# A minibinder against a PUA-like RNA-binding domain

The surface covered by this binder combines exposed aromatic and aliphatic side chains, a stretch of accessible loop backbone, and a flank of charged and polar residues. It belongs to the PUA-like RNA-binding domain of an rRNA small subunit methyltransferase F protein from an unclassified Candidatus Omnitrophota bacterium. All structures and binding outcomes here come from computation, not from measurement.

Target sequence: MPDSKKLVEEIKKYFEKRFGLSRKIWGHHIIILRNEIGWLINPQLYDWIFNIGNKAYSLGIPFVRLLPKGIKPTSWGLIFMGREITRNIIELGLEDLRGLLYRGRIKGSRDIETGYVALSYNGEIIGCGFYKNGVLENQIPKARRKSLLEILPQLK

Starting binder, 64 residues: ETVEELIRRGEEVLLHPVDEDRDRFEVFVFPRLPDGRPDYRNPRVYDLTPDEFVRALRLYRRTQ

The predicted pose of the binder on its target:
């Protein structure tokens, strides 16, 4: 079996380095790796979660996906981390946000290293994107994207 | 009583987005026993819209 402690530390270092987070971001949560997903779980709830049996595929806050090619932050993970994120944030205006959500990508050179980024609107982290070579790609899931599009005029 | 109000009051909660691609988002709230401890045996389950869940998640972070 892979050494899950080593992989958990690798995941923590990725988030700390990529998004400028202190180790305090993890707080009292433990990280559990299941079904190629990393979950943030309140340890006081561990026994309850364990006892829900066959529904263990969904445990707390899924903040990272483990892909063959690397570590991918989830939009929920970045929203949870929130204003503690200090690096690789792209603040979007309304027009850019609409474009990103409708077309899935927008163009524009930015001083950001290639990789996953935290998308921000009106100072709030709203999800995950991917930036490469002047192209910002949406990584916000379809259900959340739909919800955002429905409330955009309220976000002016 | 909304989940946001329960979180602000300091109730013990578990935020459970079932899947990023689904429209079902669950929050488990553990009512307190007479001695003030959360009743981990008897959670209440609340189903939230994506927008409600995001607000709950942001508020939850602030209480941690």

Each variant carries replacements in the binder and is compared with the incumbent, the best design so far.

## The end of the binder's second helix

Y60R replaces a tyrosine that hydrogen-bonds to target His29 and packs against both His29 and Phe80. According to the prediction, this variant binds worse than the incumbent. It cannot be placed reliably on the target, so its contacts are unknown. A flexible, charged chain may be a poor substitute for a ring between two target rings.

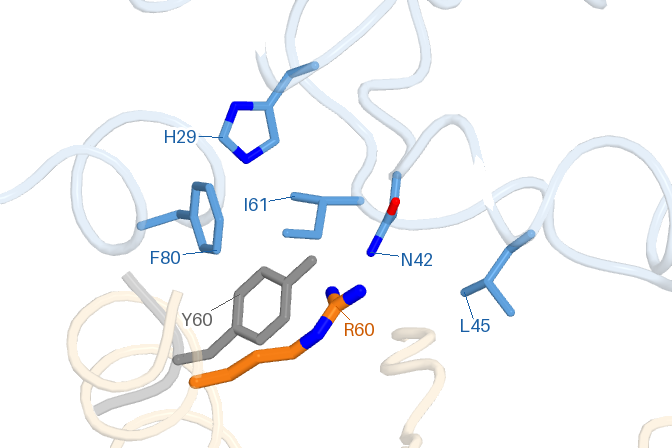
Y60R near target His29 and Phe80, with the old side chain in gray, the new one in orange and target residues in blue. Each close-up shows one of several predicted models, with close polar atoms joined by dashes; only those that persist from model to model count as bonds in the text.

R61V shortens the neighboring arginine, which rests on target Phe80. The model leaves the interface about as strong as before, and the incumbent stays. Valine still reaches Phe80, suggesting that nonpolar contact matters more here than charge.

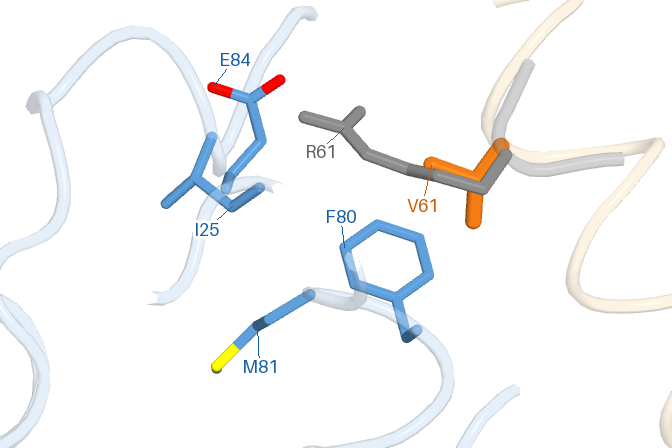
R61V with target Ile25, Phe80, Met81 and Glu84.

## The polar flank

P50S replaces a proline in the same helix that packs against target Ser147. The change seems to help predicted binding greatly, and the variant becomes the incumbent. Serine hydrogen-bonds to target Arg144 and Ser147. Binder Asp51 also gains a salt bridge to target Arg144, binder Glu20 a hydrogen bond to target Trp76, and binder Asp23 a contact with target Ala143. A small hydroxyl group probably suits this polar patch and lets its neighbors settle against the target.

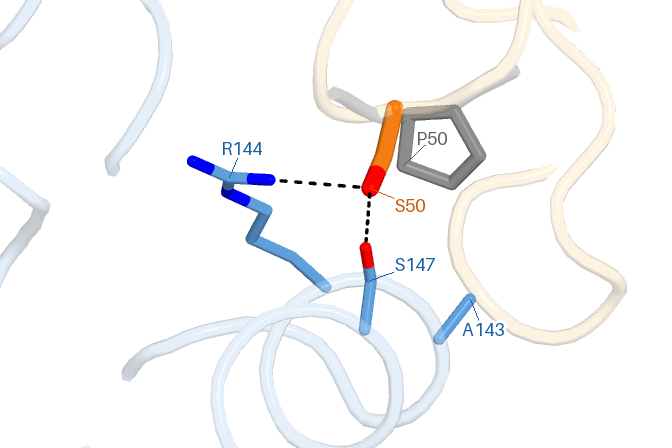
P50S with target Ala143, Arg144 and Ser147.

D23I replaces that aspartate, which lies in the second strand against target Ala143. The predicted interface is likely far worse than the incumbent's. Isoleucine hardly reaches Ala143, and binder Glu20 loses both its hydrogen bond and its packing with target Trp76. The cost may therefore be indirect, arising from a disturbance of the nearby binder loop.

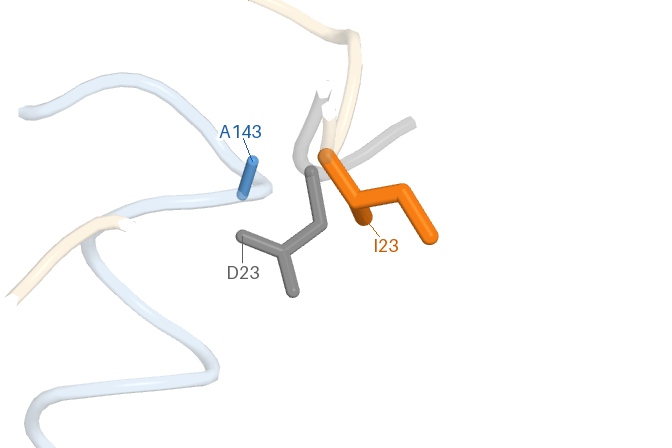
D23I beside target Ala143.

R58L removes a helix arginine that forms a salt bridge with target Glu124 and a hydrogen bond to the backbone of target Ile125. The computed outcome is a loss of binding. Leucine packs on target Ile79, but this apparently cannot repay the two polar interactions.

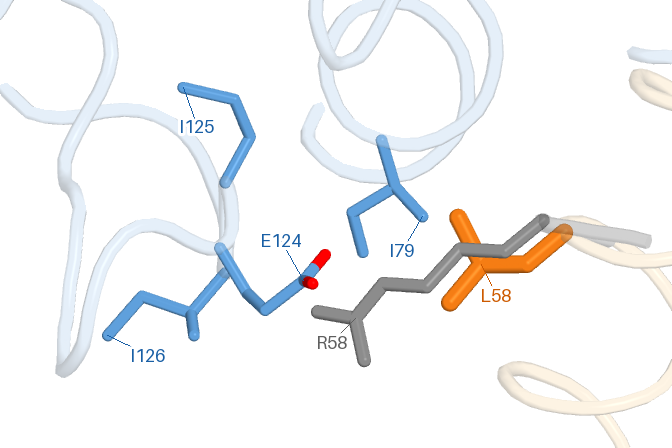
R58L with target Ile79, Glu124 and Ile125.

## A binder loop and the length of the second helix

Y40W enlarges a loop tyrosine that packs on target Gln44 and Leu45 and hydrogen-bonds to the Gln44 backbone, while its own backbone bonds to target Trp48. In this variant the modelled interaction is preserved, and the incumbent stays. Tryptophan lies against target Asp47 and Trp48 instead, perhaps trading one set of contacts for another of similar worth.

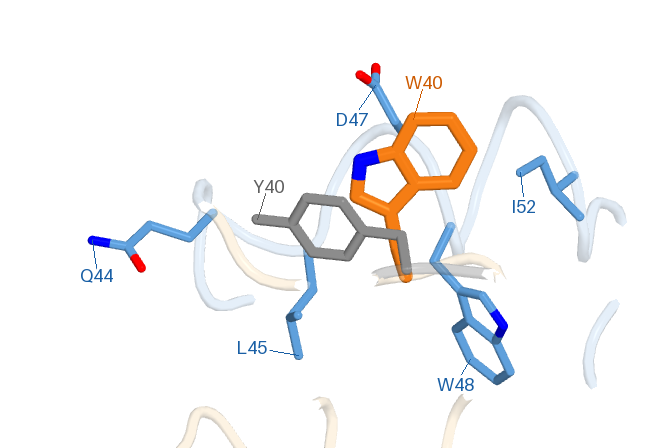
Y40W with target Gln44, Leu45, Asp47 and Trp48.

V54A/Q64R replaces a helix valine touching target Ile79 and Arg144, together with the terminal glutamine, which touches target His29. According to the prediction, the variant binds worse than the incumbent. Alanine contacts target Trp76 instead, and the new arginine finds no lasting partner. Binder Arg58 also approaches target Arg144, a like charge. Lost packing and repulsion could both contribute, and neither replacement can be blamed alone.

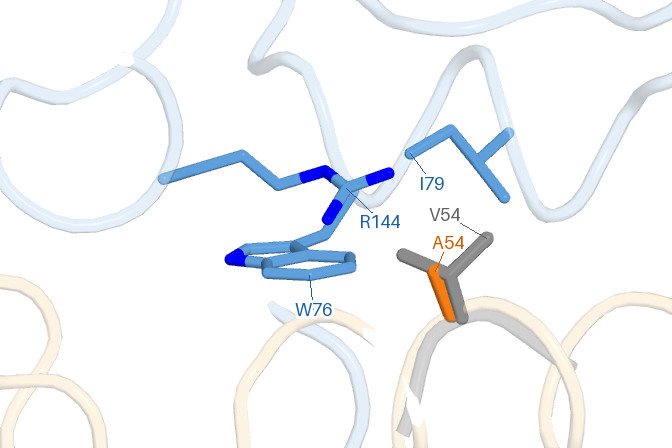
V54A with target Trp76, Ile79 and Arg144.

D23Y/R58K changes the aspartate beside target Ala143 and the arginine that binds target Glu124 and Ile125. The model indicates a greatly weakened interface. Tyrosine packs on target Lys146, while lysine keeps the salt bridge and touches target Ile79 but misses the backbone hydrogen bond. Binder Glu20 again loses its packing on target Trp76, and binder Ser50 its bond to target Ser147. Both positions were sensitive to single replacements, so either may be responsible.

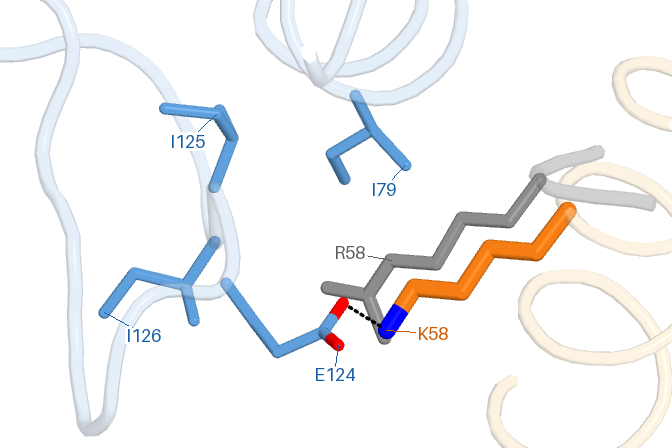
R58K with target Ile79, Glu124 and Ile125.

R61P replaces the arginine that, in this incumbent, packs on target Phe80 and hydrogen-bonds to the backbone of target Ile25. The change seems to hurt predicted binding. Proline only grazes the target. Binder Arg62 moves onto target Phe80 and Met81, while binder Tyr60 and Gln64 lose target His29. Since valine was tolerated earlier, the likely cause is that proline, lacking a backbone amide hydrogen, distorts the end of the helix.

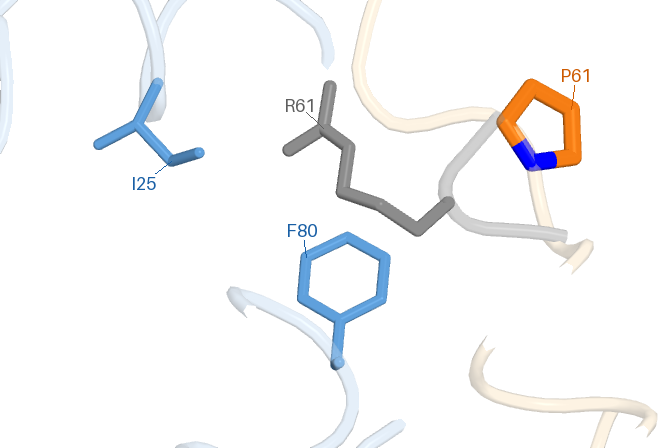
R61P with target Ile25 and Phe80.

## The first strand

L14F enlarges a leucine that packs on target Leu45 and Trp48. The predicted interface is likely better than the incumbent's, and the replacement is carried forward. Phenylalanine keeps both contacts and also reaches target Ile49, Leu59 and Gly60. The broad ring probably fills this hydrophobic hollow more completely. Binder Asp23 loses target Ala143 in the process, suggesting that this contact itself is dispensable.

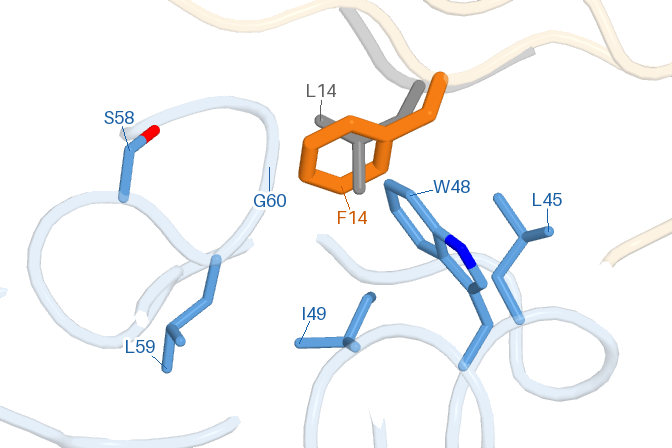
L14F with target Leu45, Trp48, Ile49, Leu59 and Gly60.

L15F/P17V replaces a leucine that scarcely meets target Gly60 and Ile61, and a proline that packs on target Pro62 and hydrogen-bonds through its backbone to target Ser58. The computed outcome is a gain in binding, giving a new incumbent. Phenylalanine packs on target Ile61. Valine keeps the proline's contacts, touches target Trp76, and adds a backbone-to-backbone hydrogen bond with target Gly60, plausibly through the amide hydrogen that proline lacks. The credit belongs to the pair, since neither is tested alone.

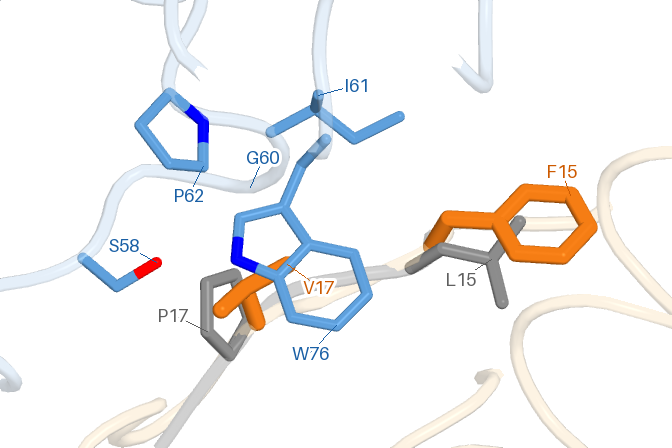
L15F/P17V with target Ser58, Gly60, Ile61, Pro62 and Trp76.

## Contacts of the helix and the sheet

D51G removes the helix aspartate that forms a salt bridge with target Arg144. In this variant the modelled interaction is weakened. Glycine makes only marginal contact with Arg144. The missing charge pair is the likely reason, although glycine also tends to destabilize helices.

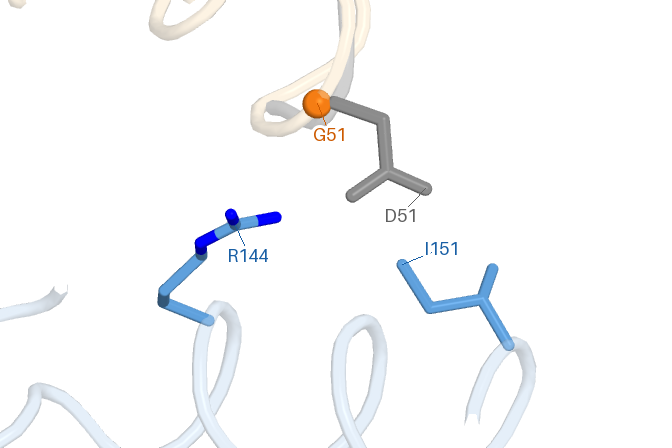
D51G with target Arg144 and Ile151.

H16L replaces a first-strand histidine that packs on target Ser58 and hydrogen-bonds to its side chain and backbone. According to the prediction, the variant binds much like the incumbent, which stays. Leucine keeps only the packing, so those hydrogen bonds may add little, as is common where water competes.

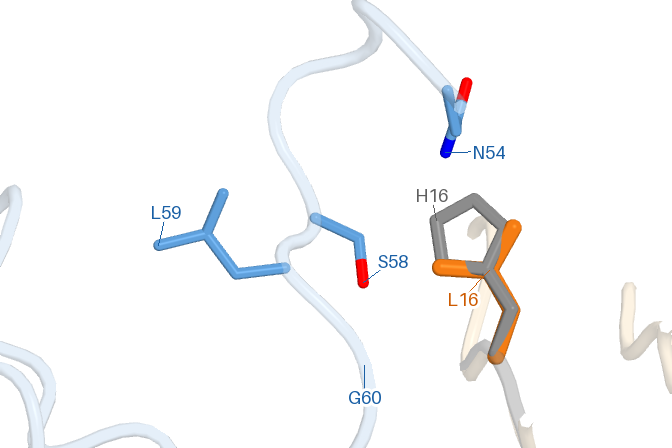
H16L with target Ser58, Leu59 and Gly60.

F14L/R61Q restores leucine in place of the ring in the hydrophobic hollow, and replaces the arginine that now packs on target Phe80 and bonds to its backbone. The model indicates a much weaker interface. Leucine touches only target Leu45 and Trp48, glutamine merely brushes the Phe80 region, and binder His16 leaves target Ser58. Undoing L14F probably explains part of the loss, but the share due to R61Q is unknown.

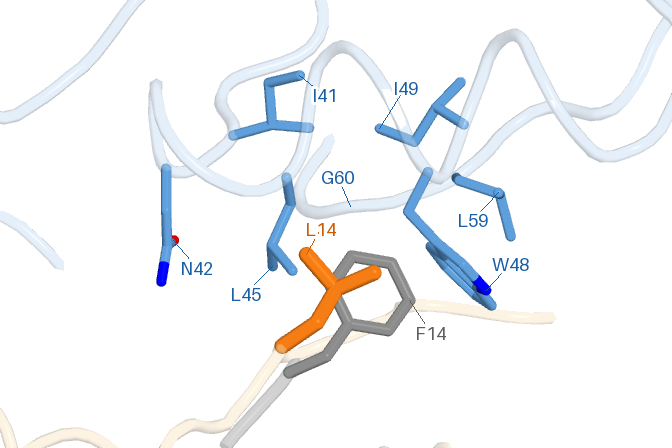
F14L with target Leu45, Trp48, Ile49, Leu59 and Gly60.

H16Y puts a larger ring in place of the histidine bonded to target Ser58. The change seems to do little to predicted binding and is not kept. Tyrosine packs on target Ser58 and Gly60 without the hydrogen bonds, again suggesting that simple contact suffices.

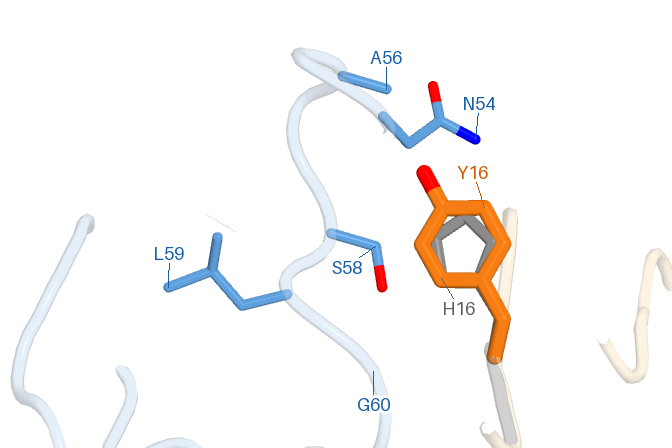
H16Y with target Ser58 and Gly60.

H16L/F28W replaces the same histidine along with a second-strand phenylalanine that rests on target Trp48. The predicted interface is likely equal to the incumbent's, so the incumbent stays. Leucine packs on target Ser58 and Gly60, and tryptophan still meets only target Trp48. Because H16L alone made little difference, the larger ring appears to be tolerated without adding anything.

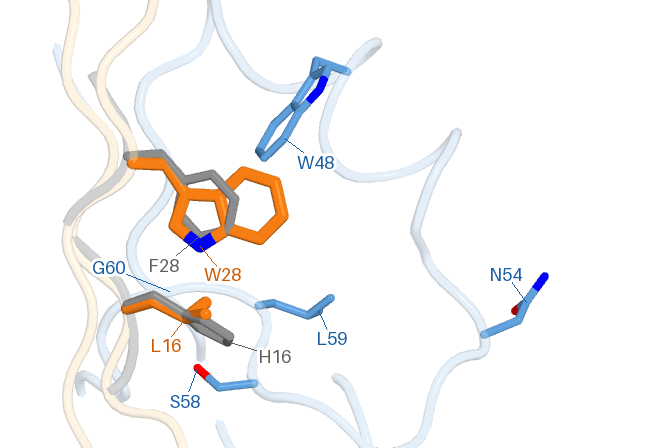
H16L/F28W with target Trp48, Ser58 and Gly60.

## What the target asks of a binder

The best design carries L14F/L15F/P17V/P50S. It is predicted to bind far better than the starting binder, with a confidently modelled interface.

Final binder: ETVEELIRRGEEVFFHVVDEDRDRFEVFVFPRLPDGRPDYRNPRVYDLTSDEFVRALRLYRRTQ

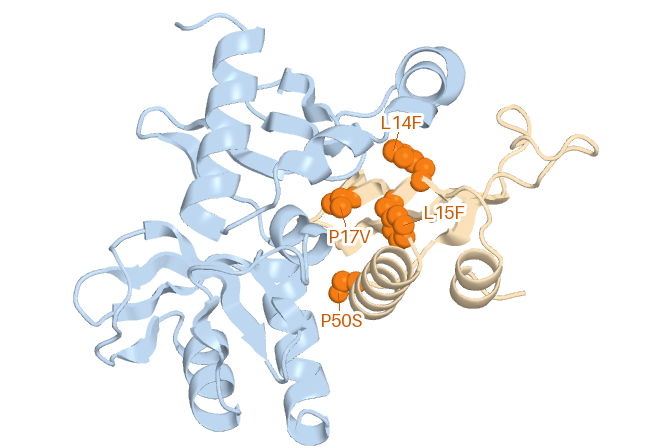
The final complex, with the target in pale blue, the binder in pale orange and side chains that differ from the start as orange spheres.

The predictions favor a hydrophobic center. Binder Phe14 fills the hollow around target Leu45, Trp48 and Ile49, with aromatic residues at binder positions 28, 30 and 40 also covering target Trp48. Binder Phe15 and Val17 are favored as a pair along the target loop from Ser58 to Pro62. Binder Phe25, Phe53, Val54, Leu57 and Tyr60 cover target Trp76, Ile79 and Phe80, although most of these are untested individually.

On the flank, the predictions favor matched polar groups: binder Ser50 and Asp51 facing target Arg144 and Ser147, and binder Arg58 facing target Glu124 and the Ile125 backbone. They also favor keeping binder Asp23, perhaps because it helps binder Glu20 stay on target Trp76.

Binder position 16 accepts histidine, leucine or tyrosine, positions 28 and 40 accept tryptophan, and position 61 accepts valine. The predictions argue against proline at binder positions 50 and 61, glycine at 51, leucine at 14 or 58, arginine at 60, and a bulky hydrophobic side chain at 23.